# Minibinder variants against Regulator of sigma D

The target is Regulator of sigma D from *Pectobacterium carotovorum* subsp. *carotovorum*.

Target sequence: MLNQLQSLTEYVGGNNALIDQWLQARKQLLVAYYHLVGIKPNKEALSLLDEEALDNFCQNLVDYLSTGHFHLYEKMLHEAATHSEQLLALSTQLDFALQSNTQQIMTFYDNHLATAIDHDNCLEFQQALSSVGETLEERFTLEDNMIRLVYDN

Starting binder sequence: SRMLQMIHNMFRQNFKDYLRMLKAIGDAIGASGDGRRIAELEDLSAEVHREFSATSDGLLDARAAVRRAQ

The predicted pose of the binder on its target:
Amino acid sequence: MLNQLQSLTEYVGGNNALIDQWLQARKQLLVAYYHLVGIKPNKEALSLLDEEALDNFCQNLVDYLSTGHFHLYEKMLHEAATHSEQLLALSTQLDFALQSNTQQIMTFYDNHLATAIDHDNCLEFQQALSSVGETLEERFTLEDNMIRLVYDN
Amino acid sequence: SRMLQMIHNMFRQNFKDYLRMLKAIGDAIGASGDGRRIAELEDLSAEVHREFSATSDGLLDARAAVRRAQ
């Protein structure tokens, strides 16, 4: 899966500046995520540095989600429409799935990430981060399917 | 900084408001049996997308300006 994703990325990325920017944003989001989950969950791990890592992740997260909905998915739907009604219908189903995925992520954000880090339950926080990570993996699969559908036909 | 956090909160709130509007318009389309009403709601959806996207871009520009000043 990763090698196929890297191969698709190299093919599409070399021919489209918007896709290149988007994949760079995905890389930045993943770096921020893995940095945050690598912090040890104790009182020292909830220091000012841990809050900076959380803020950085949250910023990259909302940047990534909003760029997708405001710029990338709209462009892919327009491109699909120029090809065929069937392609547009399939891409629209993927867009609806992406909207649901976004709602799930933003609910996790509101419930677990939007408040300042001063709670003592590090386990609940780590479980929330794990859930966001799983939801992001599902999202990347949906996005990659949409890219392949629209550009690799 | 506190200004960067305020901008982030506005950026996040704008995005959440967009998602709420998108859902409300989608629900209204789903409840309508009138093709003209559906077309009007789709036009509204496109306008909402343009307005919230422009606000989002403006907030990102403001964030970049604050970062350059700091």

All structures are predicted, and every binding outcome is computed from them rather than measured.

## Step 1: F11D/F15Q/L60H

Under F11D/F15Q/L60H, the interface is predicted to become far weaker. On binder helix 1, F11 originally rests against target V62 and D63, and F15 against target L65, S66, H69, F70, T102 and M106. Binder L60, on helix 2, only grazes target D63. The variant cannot be placed reliably, plausibly because polar groups replace two hydrophobic rings. The starting design remains the incumbent.

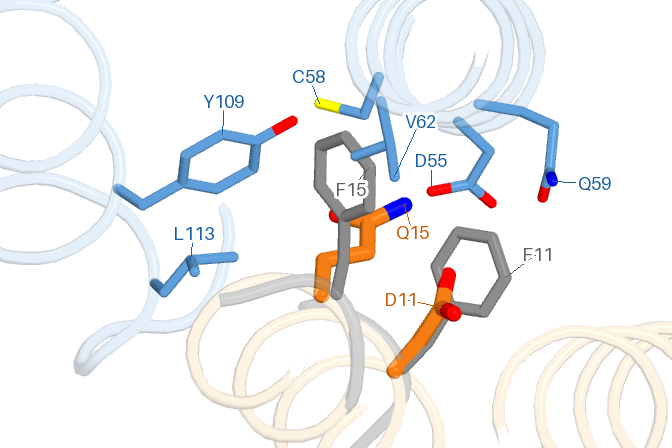
F15Q and F11D near target Q59, V62 and Y109, with the old binder laid onto the new pose, old side chains gray, new ones orange and target residues blue. Here and below, any dashes link polar atoms that lie close in one sampled model; only those that persist from model to model count as bonds in the text.

## Step 2: R12W/F52Y

The binder bearing R12W/F52Y is expected to engage the target far less tightly than the incumbent does. On helix 1, W12 reaches target V62, M106 and Y109, but trades arginine's salt bridge with target D110 for a hydrogen bond. On helix 2, Y52 still meets target F70. The lost charge pair may matter, as may binder F15 leaving target M106.

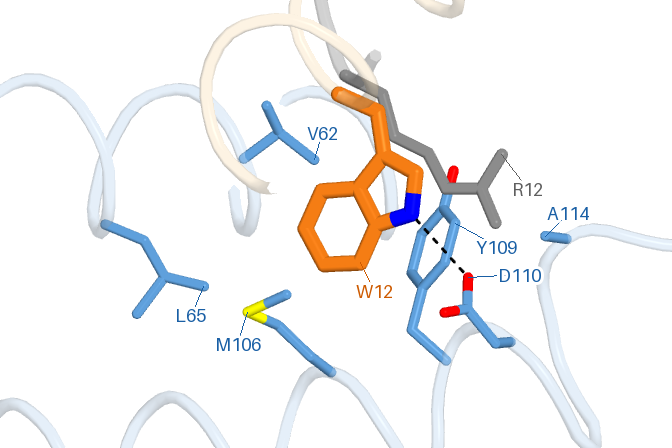
R12W beside target V62, M106, Y109 and D110.

## Step 3: H8Y/L60R

Here H8Y/L60R is examined, and predicted binding is greatly diminished. On helix 1, H8 lies against target Q59 and V62 and hydrogen-bonds to target Y109. Y8 bonds instead to target D110 and the M106 backbone, while binder R60 merely skims the surface. The binder shifts and its R12 leaves target Y109, suggesting that the new bonds come at the expense of overall fit.

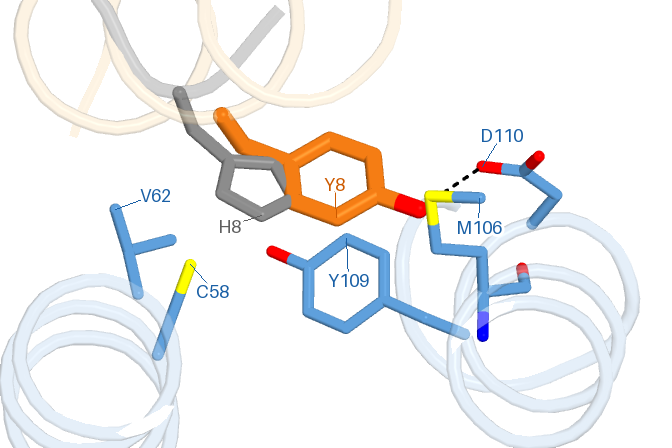
H8Y near target C58, M106, Y109 and D110, with the old binder laid onto the new pose.

## Step 4: L22Q/S56F

For L22Q/S56F, the model expects binding to rise. On helix 2, S56 touches only target F70, whereas F56 spreads across target S66, T67, F70 and H71. On helix 1, Q22 gives up leucine's contact with target Q99. Burying the ring plausibly outweighs this and the loss of binder F11's contacts, though neither substitution is tested alone. The variant becomes the incumbent.

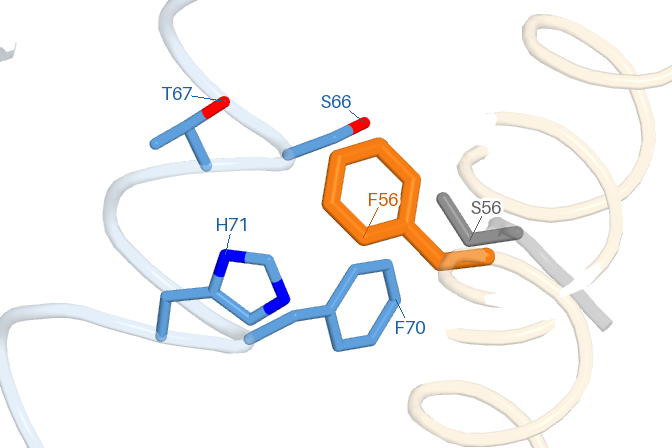
S56F with target S66, T67, F70 and H71.

## Step 5: R12W/H49K

Under R12W/H49K, the modelled interface becomes weaker. Binder W12 adds packing against target C58, L61, V62 and M106. On helix 2, K49 forms a salt bridge with target E74 but loses histidine's hold on target F70 and the H69 backbone. Binder S53 also loses its hydrogen bond to the target F70 backbone. The extra packing apparently fails to compensate.

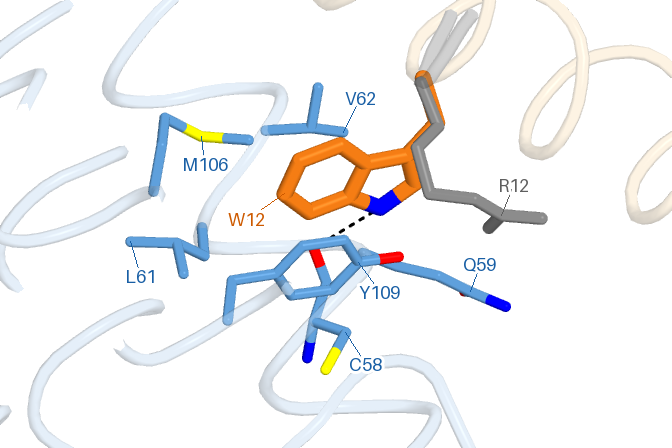
R12W among target C58, L61, V62, M106 and Y109.

## Step 6: E42L/S53T/F56Y

The binder bearing E42L/S53T/F56Y is predicted to engage the target far less tightly than the incumbent does. On helix 2, T53 stays against target F70 without serine's backbone hydrogen bond, and Y56 exchanges packing on target T67 for a hydrogen bond. Binder position 42 makes no lasting contact either way. These modest changes do not explain so large a drop.

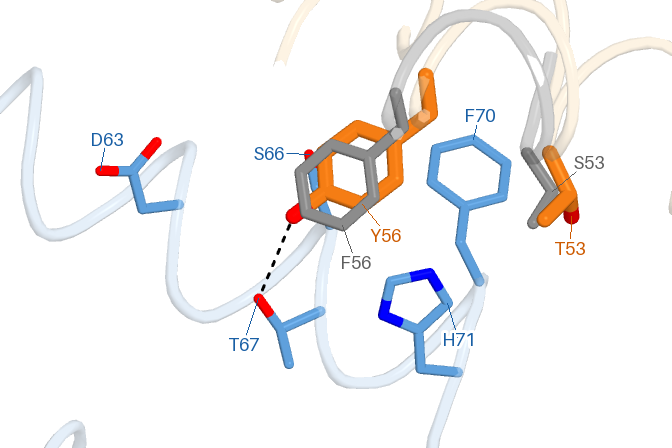
F56Y and S53T beside target S66, T67, F70 and H71.

## Step 7: F15Y/K16S/H49N

Here F15Y/K16S/H49N is examined, and computed binding is sharply diminished. No dependable pose emerges. In the incumbent, F15 occupies a largely hydrophobic patch, K16 pairs with target D110, and H49 bonds to target H69 and E74. Burying a hydroxyl while disturbing these polar links could be costly, but the effects cannot be separated.

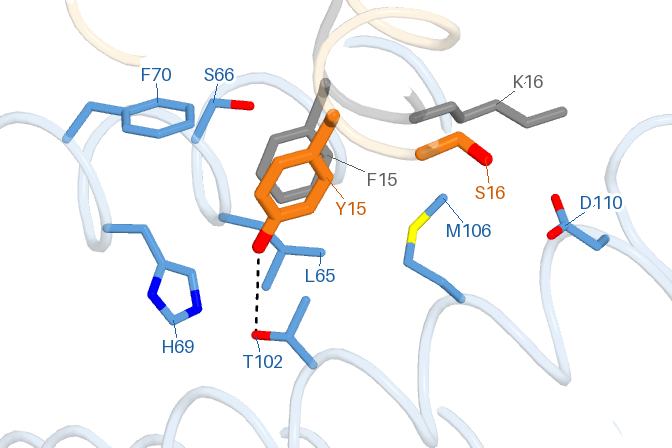
F15Y and K16S near target L65, F70, M106 and D110.

## Step 8: K23N/S53Y/F56Y

For K23N/S53Y/F56Y, the model expects binding to fall steeply. Binder N23, on helix 1, gains a hydrogen bond to target Q103, and binder Y56 bonds to target T67. However, Y53 loses the bond to the target F70 backbone, and binder H49 and D57 lose theirs to target H69, E74 and H71. Added bulk may unseat helix 2.

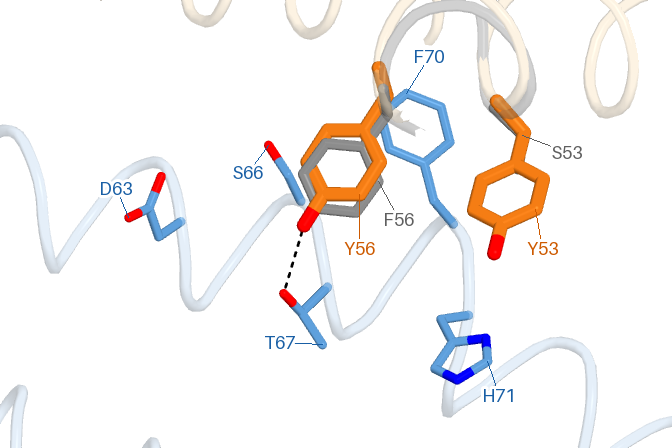
F56Y and S53Y with target S66, T67, F70 and H71.

## Step 9: D34S/S53T

Under D34S/S53T, the predicted interface becomes neither stronger nor weaker, so the incumbent stays. Binder position 34 lies in a loop with no stable target contact. T53 keeps its packing against target F70 but drops the backbone hydrogen bond, which suggests that this bond is dispensable.

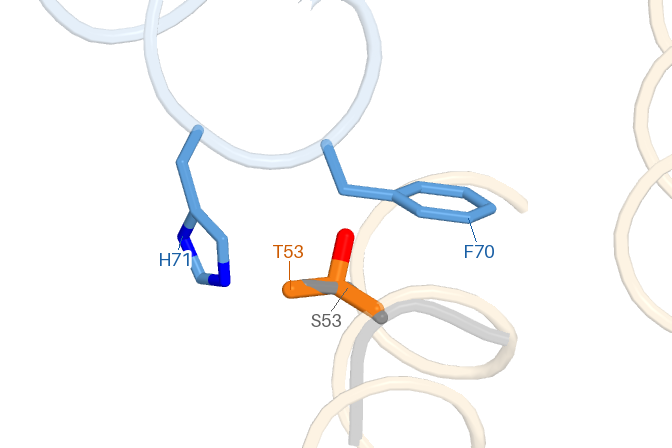
S53T beside target F70 and H71.

## Step 10: K16N/S53I

The binder bearing K16N/S53I is expected to engage the target much less tightly than the incumbent does. On helix 1, the shorter, neutral N16 loses lysine's salt bridge with target D110, although binder R12 gains one. I53 still touches target F70, but binder H49 loses both that ring and the target H69 backbone. Lost charge and crowding are both plausible causes.

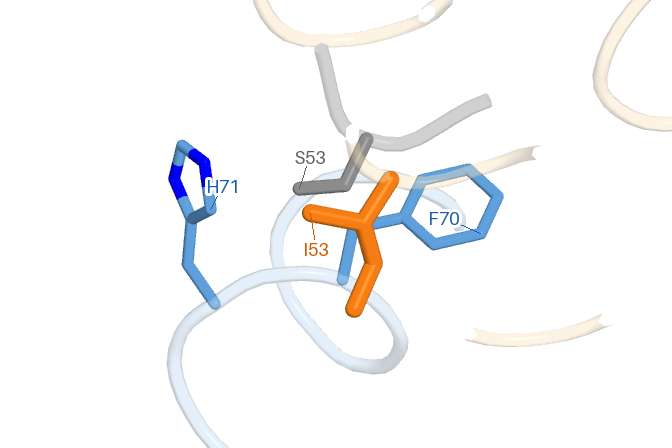
S53I beside target F70 and H71.

## Step 11: F52S/S53T/V66A

Here F52S/S53T/V66A is examined. Predicted binding is essentially unaffected, and the incumbent stays. Binder S52 and T53 both remain against target F70, while binder position 66, on helix 2, stays outside the interface. A ring at position 52 therefore seems unnecessary.

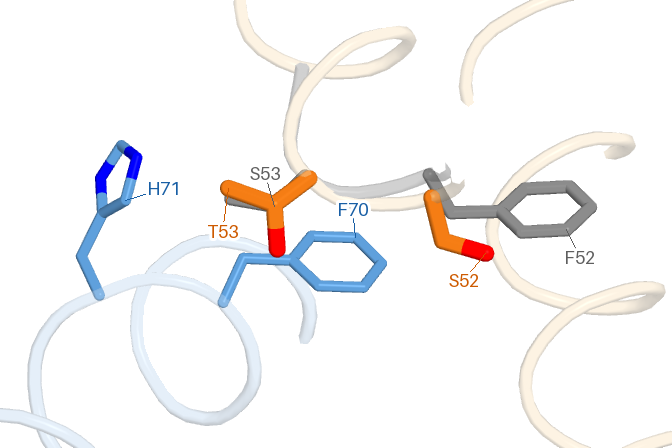
S53T and F52S with target F70 and H71.

## Step 12: N9E/G30A/F56Y

For N9E/G30A/F56Y, the model expects binding to hold, leaving the incumbent in place. Helix 1 positions 9 and 30 make no persistent target contact before or after. Binder Y56 covers the same target residues as phenylalanine and adds a hydrogen bond to target T67. That bond may only repay the cost of taking the hydroxyl out of water.

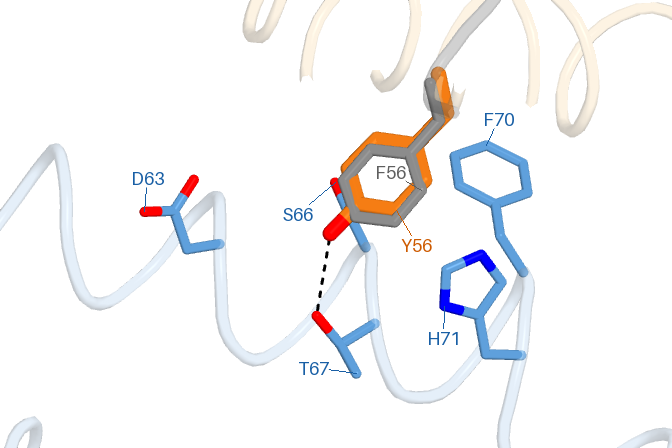
F56Y with target S66, T67, F70 and H71.

## Step 13: F15M/R63H

Under F15M/R63H, the interface is predicted to become weaker. Binder M15 reaches the same target residues as F15, while H63, on helix 2, loses arginine's salt bridge with target D63. The cause could be that lost pairing, the cost of ordering a flexible methionine, or both.

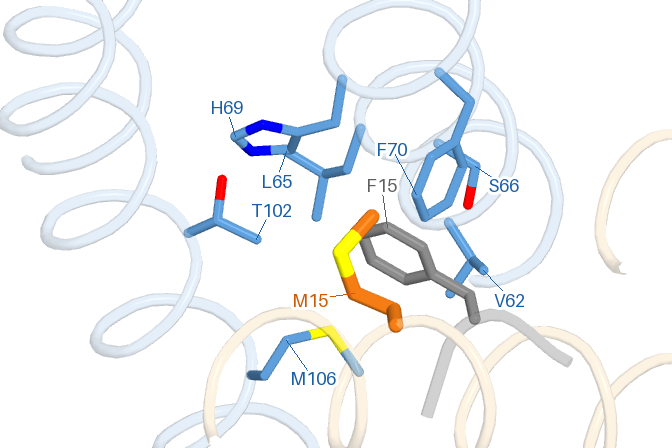
F15M among target L65, H69, F70, T102 and M106.

## Step 14: F52Q/S53W

The binder bearing F52Q/S53W is modelled as engaging the target far less tightly than the incumbent does. Binder Q52 stays against target F70, and W53 extends to target H71 and hydrogen-bonds to it. Meanwhile, binder F56 loses target T67 and H71, suggesting that tryptophan competes with its neighbour one helical turn away.

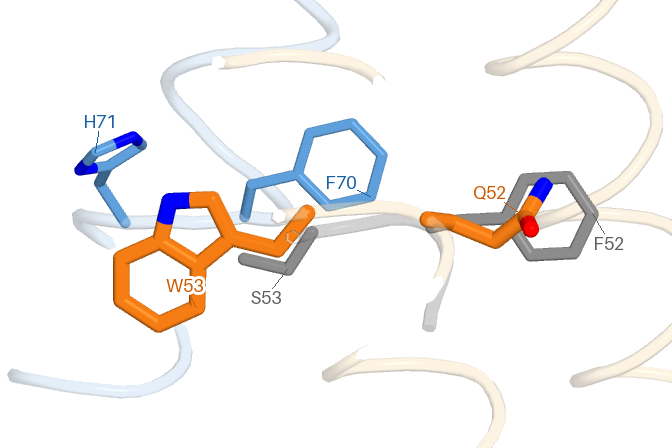
S53W and F52Q beside target F70 and H71.

## Step 15: F15L/D34S/R63Q

Here F15L/D34S/R63Q is examined, and predicted binding is enhanced. Binder L15 releases target S66 and H69 but keeps L65, F70, T102 and M106. Binder Q63 loses the salt bridge to target D63, and S34 remains out of contact. Binder R12 regains its salt bridge with target D110, K16 meets target M106, and L19 reaches target Q99. Compact leucine may let helix 1 settle better, though its effect is not isolated. The variant becomes the incumbent.

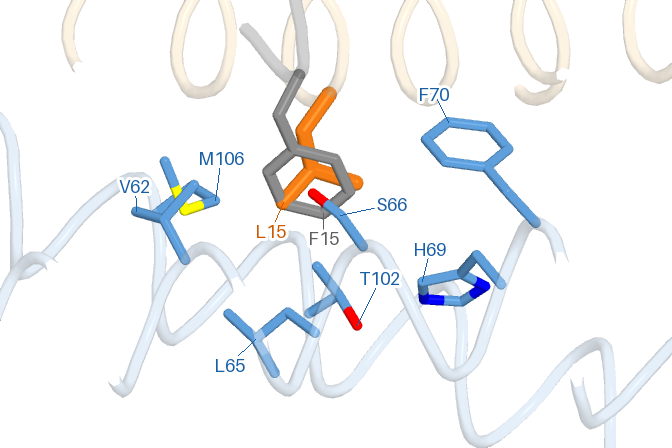
F15L among target L65, F70, T102 and M106.

## Step 16: N14F/L15K/S53M

For N14F/L15K/S53M, the model expects binding to fall sharply. In the incumbent, N14 brushes target F70, S53 rests against it, and L15 sits among target L65, F70, T102 and M106. The variant has no trustworthy placement. A charge in that hydrophobic patch is a likely liability, though the two enlarged side chains may contribute.

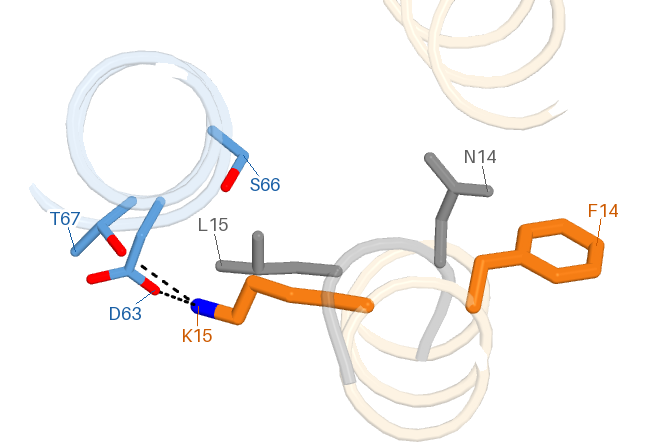
L15K and N14F near target D63, S66 and T67, with the old binder laid onto the new pose.

## Step 17: H49Q/S53T/F56Y

Under H49Q/S53T/F56Y, the computed interface stays about as strong, and the incumbent is kept. Binder Q49 leaves target F70 but preserves the bond to the target H69 backbone. T53 and Y56 retain their predecessors' packing, and Y56 bonds to target T67. Tolerance of this pair casts suspicion on E42L in step 6, although the backgrounds differ.

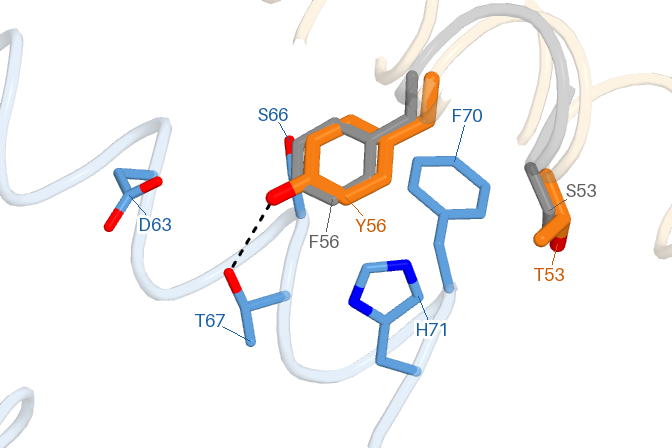
F56Y and S53T with target S66, T67, F70 and H71.

## Step 18: F52S/S53T/Q63R

The binder bearing F52S/S53T/Q63R is predicted to engage the target slightly more tightly than the incumbent does. Binder S52 and T53 stay against target F70, and R63 restores the salt bridge with target D63. Since F52S/S53T is part of a neutral variant in step 11, the charge pair is the likeliest source of the small gain. The variant becomes the incumbent.

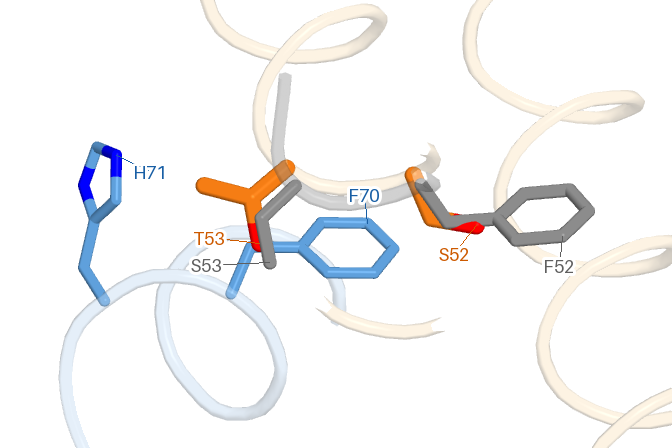
S53T and F52S beside target F70 and H71.

## Resulting design: F15L/L22Q/D34S/F52S/S53T/S56F

The step 18 variant is the best overall, with predicted binding far stronger than that of the start.

Final binder sequence: SRMLQMIHNMFRQNLKDYLRMQKAIGDAIGASGSGRRIAELEDLSAEVHRESTATFDGLLDARAAVRRAQ

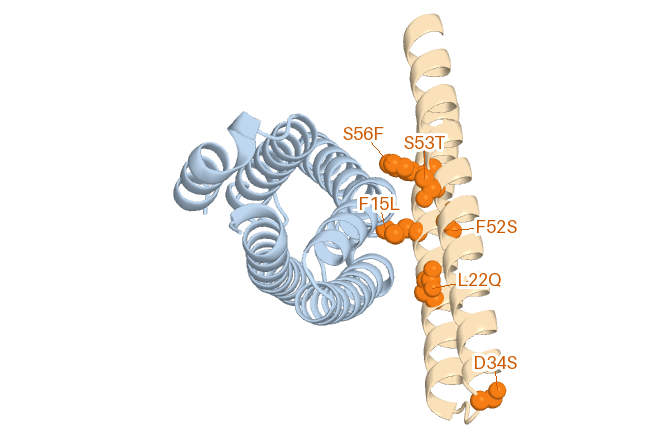
The whole final complex, with the target pale blue, the binder pale orange and side chains that differ from the start as orange spheres.

## What this target wants from a binder

On binder helix 1, the predictions favor a hydrophobic residue at position 15, with leucine in the best designs, facing target L65, F70, T102 and M106. Binder Y18 and L19 extend this packing, positively charged R12 and K16 pair with target D110, and H8 bonds to target Y109.

On binder helix 2, they favor an aromatic ring at position 56 across target S66, T67, F70 and H71, with a small serine or threonine at 53. Position 52 needs no ring. Histidine or glutamine at 49 bonds to the target H69 backbone, D57 bonds to target H71, and R63 offers a seemingly helpful but optional salt bridge to target D63.

The predictions disfavor variants with polar or charged residues at binder position 15, bulky ones at 53, tryptophan at 12, tyrosine at 8, or no positive charge at 16. Each of these appears only alongside other substitutions, so the individual warnings remain inferences.